# A nanobody against ArsD, one swap at a time

The surface covered by this nanobody lay on an ArsD family arsenic metallochaperone from Betaproteobacteria. It was built from helices and their adjoining loops, and it mixed aromatic and aliphatic side chains with several acidic ones. All structures and outcomes described here were computed, and none was measured in the laboratory.

Target sequence: MRNIQIFELSQGGSGAVADESMADFAADVAWAIGQGAHIERFGFAEQPDEFARNTVVEDFVERSGYDALPLALVDGELAVAGRHPTRSELARWAGLAQPIPAGGCCSGGHCG

Starting nanobody: QVQLVESGGGLVQPGGSLRLSCAASGFTFLLYAMNWVRQPPGKGLEWVSAIDFLGDETYYADSVEGRFTIIRDNDKKMVYLQMTSLKTEDTAVYYCARVLGVPVIKNPDTLHPEGQGTQVTVSS

Structure prediction before any mutation:
Amino acid sequence: MRNIQIFELSQGGSGAVADESMADFAADVAWAIGQGAHIERFGFAEQPDEFARNTVVEDFVERSGYDALPLALVDGELAVAGRHPTRSELARWAGLAQPIPAGGCCSGGHCG
Amino acid sequence: QVQLVESGGGLVQPGGSLRLSCAASGFTFLLYAMNWVRQPPGKGLEWVSAIDFLGDETYYADSVEGRFTIIRDNDKKMVYLQMTSLKTEDTAVYYCARVLGVPVIKNPDTLHPEGQGTQVTVSS
């Protein structure tokens, strides 16, 4: 089970939930945590010390500016930059069952 | 090593204009909100202005609002204070100061000048 850390400008506590990608990611994180994943989310507005403490994050922001965010780190190493990870990425990193049906392509048959 | 180098001060008549500069180095500029503070003769520090790390939100003390403009250039790691309609009470040593994350507003006691400052003198 690997540790997943998400660094973003703000954790999106705004009442303007019209940004569907933010709502979708929050749901993906909640799903993964409910399945046992170790995921921490750090908003720069809420926890700026966590950004300054993490040299991987600090270096990436220095080189790439705000376009570097969001960042996803897996066991302290950069895995995704500039976008939120997908549900499938979160599941893979956390060692969770992927949404591939049991008895589907990979367990009882041949997948392409 | 952290360095903040203020410049652009000088002697100016009331109603005049000056533009102060602050050159930053030795730290990750993008992670910091930036502030201007000033120290009038014989007085403690006064907070003047702040700008968030994105440059989207600016804040001003009541005494300077409408006359001063804070600007940041993240590519050049520079902060500016454009001052217009200067008054004799604006006479002070001006310092820039950094704050990790969210800007400090109206609380100069938590701001720590790290440079030598630049003198602004407004006099007839």

Residues are numbered sequentially along each chain, without an antibody numbering scheme, and CDR1, CDR2 and CDR3 are the nanobody's three variable loops. Each mutant was made from the baseline, meaning the best design so far, and compared with it. The first baseline was the starting nanobody, which could not be placed on the target with confidence.

## 1. Leu54Lys

Swapping Leu54 in CDR2 for lysine was predicted to improve binding. The nanobody now took up a well-defined position, with Lys54 lying against the target's Tyr66. Lysine can rest its hydrocarbon stem on an aromatic ring while keeping its charged tip in water, which may have suited this spot on an acidic target. The mutant became the baseline.

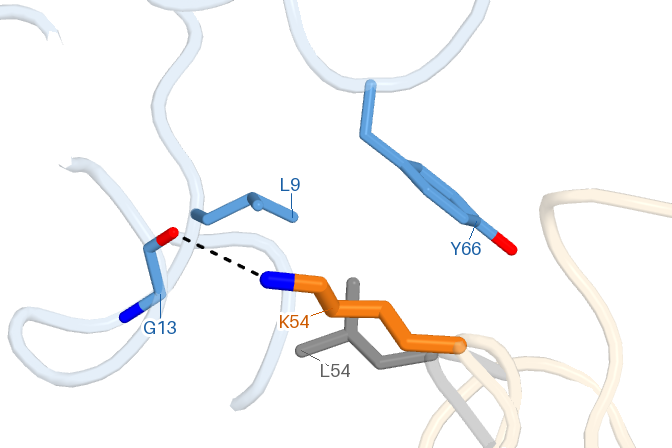
Leu54Lys with the old side chain in gray, the new one in orange, and target residues Leu9, Gly13 and Tyr66 in blue. Each close-up shows one of several predicted models, with close polar atoms joined by dashes; the description keeps to bonds found in a majority of the models.

## 2. Phe29Asp

With Phe29Asp in CDR1, predicted affinity decreased sharply. Phe29 had only grazed the target's Glu62, yet the mutant had no reliable placement. A phenylalanine here commonly points into the antibody fold and supports the loop, so a small, charged aspartate may have disturbed the shape of CDR1. Phe29 was kept.

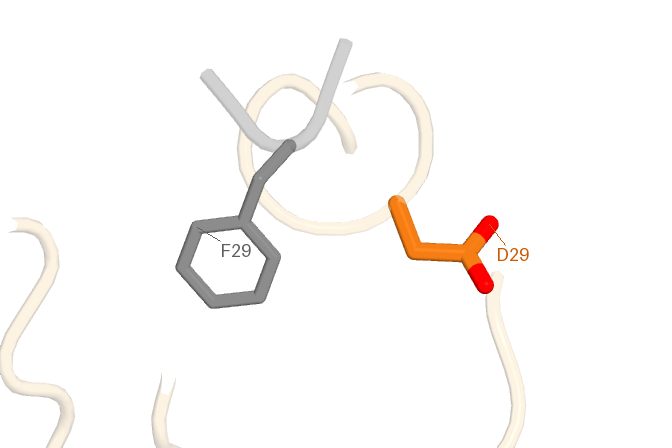
Phe29Asp laid onto the earlier design's pose, with no target residue near enough to draw.

## 3. Lys54Gly

The CDR2 swap Lys54Gly was expected to hurt binding. Glycine had no side chain to replace lysine's contact with the target's Tyr66, and the arrangement of the complex became uncertain. Lost packing and a more flexible loop could both have contributed. The baseline retained Lys54.

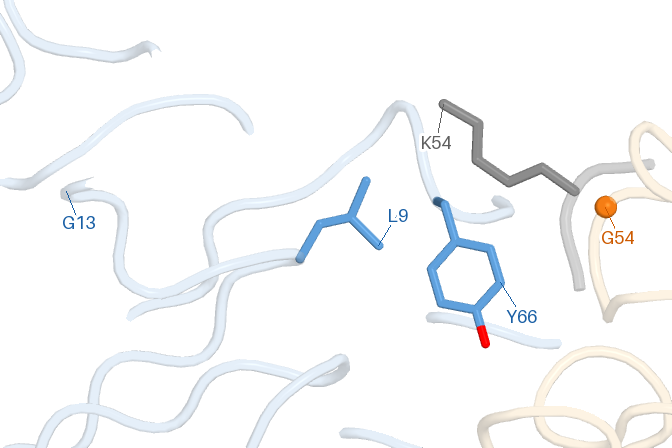
Lys54Gly shown with Leu9, Gly13 and Tyr66 of the target.

## 4. Phe27Lys

Phe27Lys, near the start of CDR1, was predicted to impair binding severely. The phenylalanine had made only marginal contact with the target's Glu62, but with lysine the nanobody no longer settled convincingly on the target, despite the acidic residues nearby. Phe27 probably mattered more for organizing its own loop than for touching the target, and it stayed in place.

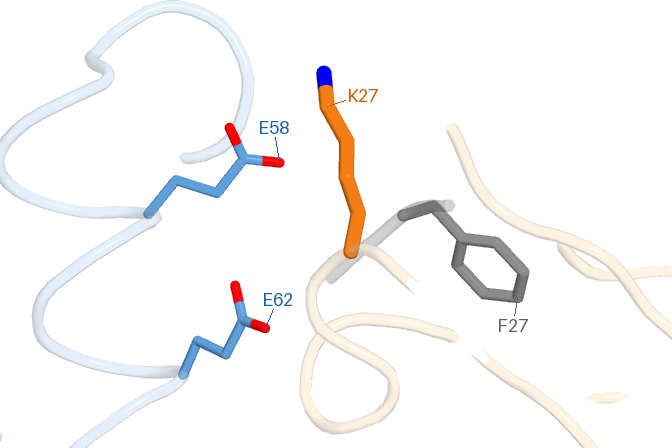
Phe27Lys beside the target's Glu58 and Glu62.

## 5. Leu30Trp

Predicted affinity was about unchanged by Leu30Trp in CDR1. Leu30 had rested on the target's Val61 and Tyr66 and made a backbone hydrogen bond to that tyrosine. Tryptophan kept the packing and also reached target Gly65, while the nanobody's Leu31 gained contact with target Ala52. However, the backbone hydrogen bonds to Tyr66 from nanobody positions 30 and 53 both disappeared. Gains and losses plausibly cancelled, and the baseline kept Leu30.

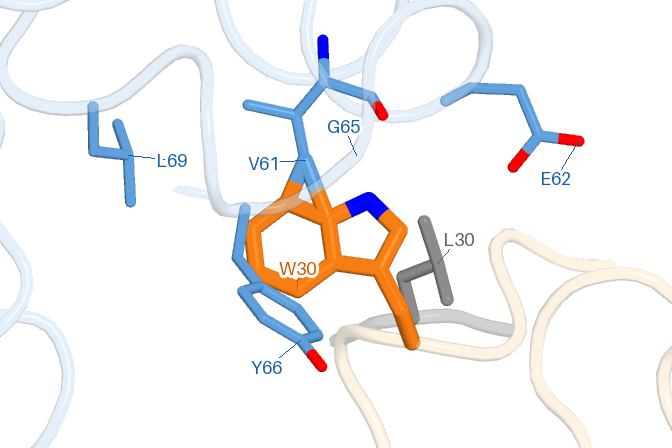
Leu30Trp among target residues Val61, Glu62, Gly65, Tyr66 and Leu69.

## 6. Pro103Glu

In CDR3, Pro103Glu was expected to help binding. Neither residue held a lasting contact with the target, but the nanobody's neighboring Val102 gained one with target Phe44. Proline restricts the backbone, so replacing it may have let the loop present Val102 better, an example of how a swap can act through its neighbor. Glu103 joined Lys54 in the baseline.

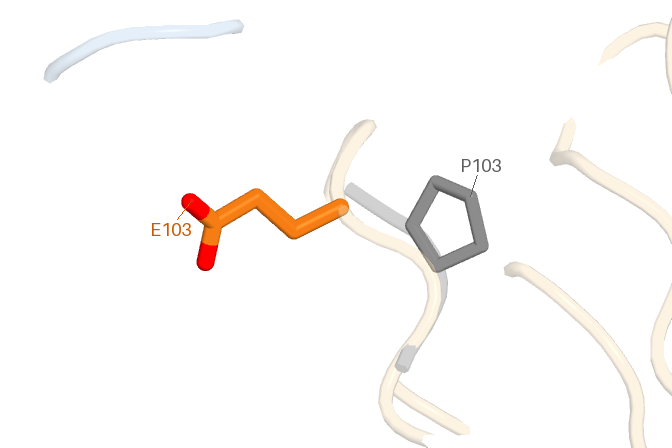
Pro103Glu in close-up, with no target residue within drawing range.

## 7. Thr110Arg

Predicted affinity increased with Thr110Arg, farther along CDR3. Position 110 did not consistently touch the target before or after the swap, so the contacts offered no explanation. An indirect effect on the loop's conformation was one possibility. Arg110 was carried forward.

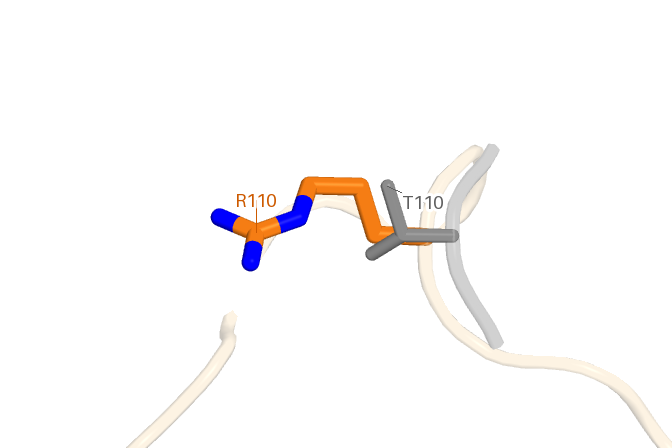
Thr110Arg, with no target residue close enough to appear.

## 8. Val102Ile

Val102Ile, also in CDR3, was predicted to impair binding. Valine had sat against the target's Phe44 and Ala45, and isoleucine met the same partners. Its extra carbon thus reached nothing new and may have crowded a site that valine already filled. The baseline kept Val102.

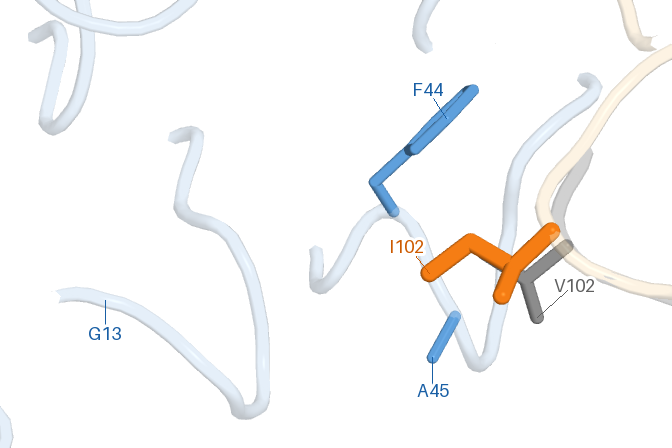
Val102Ile with the target's Gly13, Phe44 and Ala45.

## 9. Leu31Phe

Leu31Phe in CDR1 increased predicted affinity. Leucine had touched the target's Phe44 and Phe51; phenylalanine held both and extended to Ala52, Glu58 and Val61. The broad, flat ring seemed to fill this largely nonpolar patch more completely, bridging a target loop and the adjacent helices. Phe31 became part of the baseline.

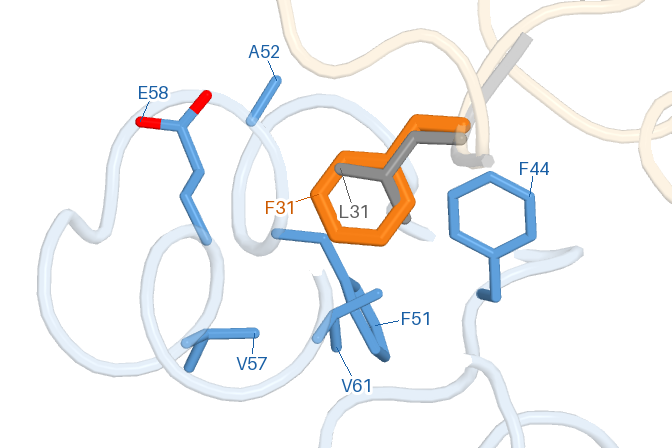
Leu31Phe amid target residues Phe44, Phe51, Ala52, Val57, Glu58 and Val61.

## 10. Phe29Arg

The CDR1 swap Phe29Arg was expected to hurt binding badly. Phenylalanine had merely brushed the target's Glu62, but with arginine the nanobody's position could not be predicted reliably. Negative and positive replacements had now fared alike, which pointed to loss of the hydrophobic ring, more than the sign of the charge, as the likely cause. The swap was dropped.

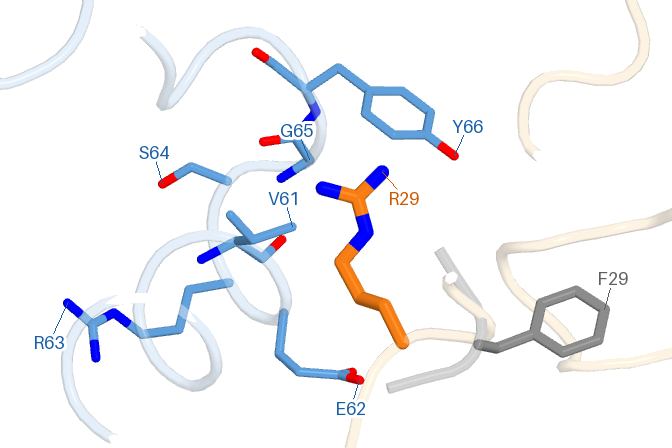
Phe29Arg laid onto the earlier design's pose, with the target's stretch from Val61 to Tyr66.

## 11. Lys54Ile

Predicted affinity decreased with Lys54Ile in CDR2. Isoleucine still leaned on the target's Tyr66, as lysine had, but over in CDR1 the nanobody's Thr28 lost its packing against target Glu58. Since leucine and glycine had also fared worse than lysine, the position appeared to favor a long, flexible side chain with a charged end. Lys54 remained.

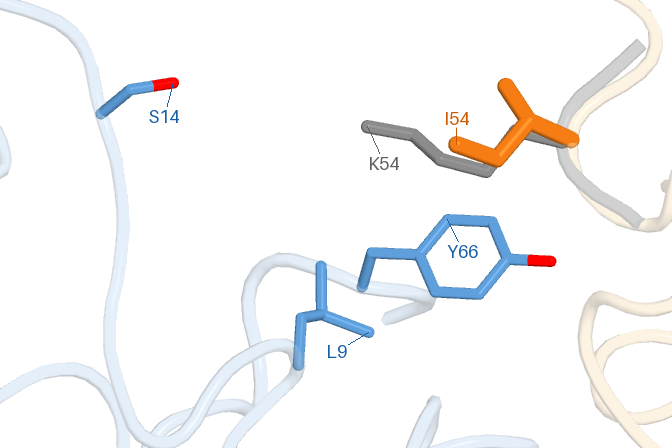
Lys54Ile near Leu9, Ser14 and Tyr66 of the target.

## 12. Leu30Ile

Leu30Ile in CDR1 was predicted to impair binding. In this baseline, Leu30 contacted the target's Val61, Gly65 and Tyr66. Isoleucine preserved the backbone hydrogen bond to Tyr66 and most of the packing but lost Gly65, and the nanobody's Thr28 stopped packing against target Glu58. Moving the side chain's branch closer to the backbone may have shifted the loop, and Leu30 was retained.

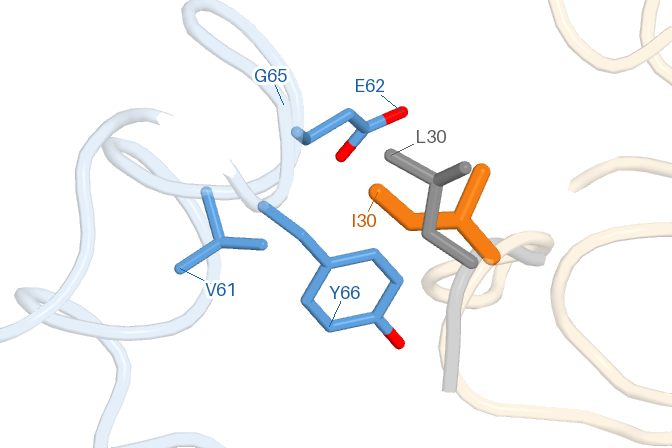
Leu30Ile with target residues Val61, Glu62, Gly65 and Tyr66.

## 13. Thr28Asn

Thr28Asn, in the same loop, was expected to hurt binding. Threonine had formed a hydrogen bond to the target's Glu58 and nestled against both Glu58 and Glu62. Asparagine still touched Glu58, but it bonded to that residue's backbone and lost Glu62. Threonine's short reach probably placed its polar group better, and the baseline was left as it was.

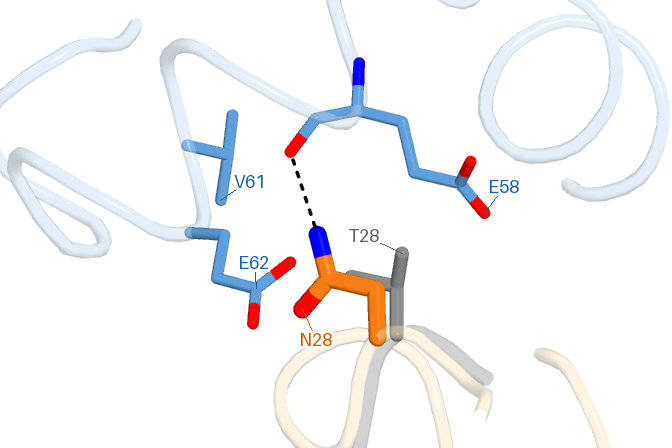
Thr28Asn alongside the target's Glu58, Val61 and Glu62.

## 14. Arg110Glu

The CDR3 swap Arg110Glu left predicted affinity essentially the same. Neither side chain had a persistent partner on the target. Because reversing the charge made so little difference, the earlier gain over threonine was unlikely to have come from attraction to the acidic target. Arg110 stayed in the baseline.

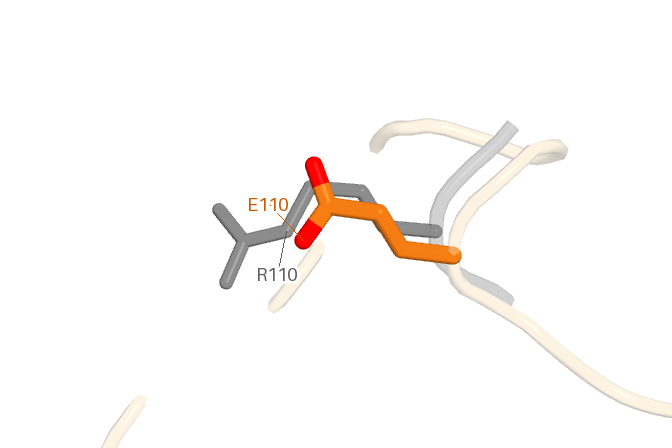
Arg110Glu, with no target residue near enough to be shown.

## 15. Thr28Arg

With Thr28Arg in CDR1, predicted affinity decreased steeply. Arginine formed salt bridges with the target's Glu58, Asp59 and Glu62, and the nanobody's Leu30 gained contact with Glu62, while threonine's hydrogen bond to Glu58 and its packing against Glu62 were lost. These contacts did not readily explain so large a drop. Exposed salt bridges often repay little of the cost of displacing water, and arginine may have been too bulky here. Thr28 was kept.

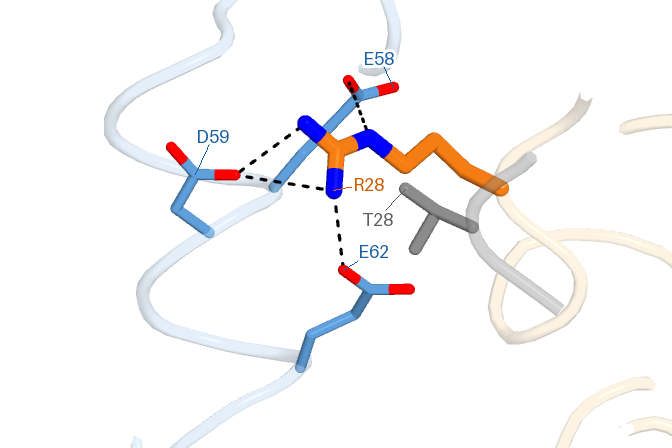
Thr28Arg with Glu58, Asp59 and Glu62 of the target.

## 16. Phe31Tyr

Phe31Tyr in CDR1 was predicted to impair binding greatly. Tyrosine met the same target residues as phenylalanine (Phe44, Phe51, Ala52, Glu58 and Val61) and added a hydrogen bond to the backbone of Phe51. The contacts alone therefore did not account for the loss. Burying a hydroxyl in a snug, nonpolar site may have cost more than the new bond returned. The baseline kept Phe31.

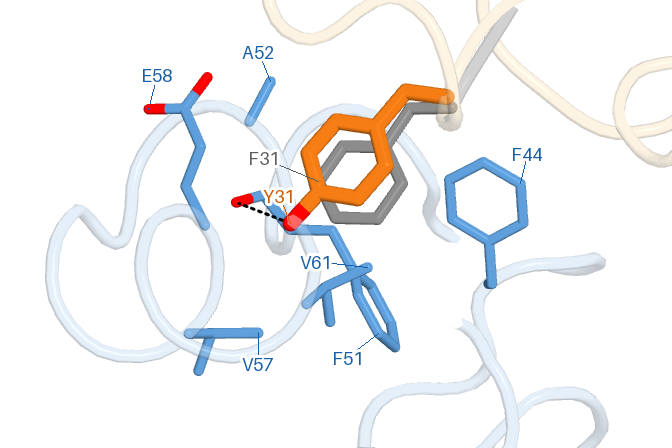
Phe31Tyr among the target's Phe44, Phe51, Ala52, Val57, Glu58 and Val61.

## The best design

The best design of the series carried Leu31Phe/Leu54Lys/Pro103Glu/Thr110Arg. Its predicted affinity was far higher than that of the starting nanobody, and its interface was modelled with confidence.

Final nanobody: QVQLVESGGGLVQPGGSLRLSCAASGFTFLFYAMNWVRQPPGKGLEWVSAIDFKGDETYYADSVEGRFTIIRDNDKKMVYLQMTSLKTEDTAVYYCARVLGVEVIKNPDRLHPEGQGTQVTVSS

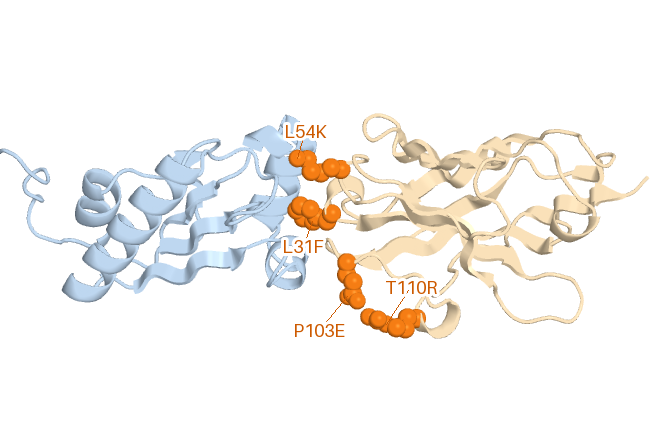
The whole final complex, with the target in pale blue, the nanobody in pale orange and the side chains that differ from the start as orange spheres.

## What this target wanted from a binder

The predictions favored a closely fitted nonpolar center. On the nanobody, this meant phenylalanine at 31 for the patch around target Phe44 and Phe51, leucine at 30 against target Val61, Gly65 and Tyr66, and a compact valine at 102 against target Phe44 and Ala45. Two nanobody residues that were never varied completed it: Phe53 lay on target Leu9, Phe44 and Tyr66, and Leu100 covered target Pro48, Asp49 and Ala52.

Around that center, the target's Tyr66 took backbone hydrogen bonds from the nanobody's Leu30 and Phe53, and lysine was its best partner among the residues tried at position 54. The target's Glu58 and Glu62 were best served by a small threonine at nanobody position 28, with the framework residue Lys77 adding a salt bridge to Glu62. Away from close contact, the predictions favored keeping the nanobody's Phe27 and Phe29, with glutamate over proline at 103 and either arginine or glutamate over threonine at 110.

The swaps they argued against most strongly were charges in place of the nanobody's rings at 27 and 29, arginine at 28 and a hydroxyl on the ring at 31. Isoleucine at 30, 54 or 102, glycine at 54 and asparagine at 28 were also expected to hurt. On this surface, predicted affinity appeared to depend more on side-chain fit and well-supported loops than on extra hydrogen bonds or salt bridges.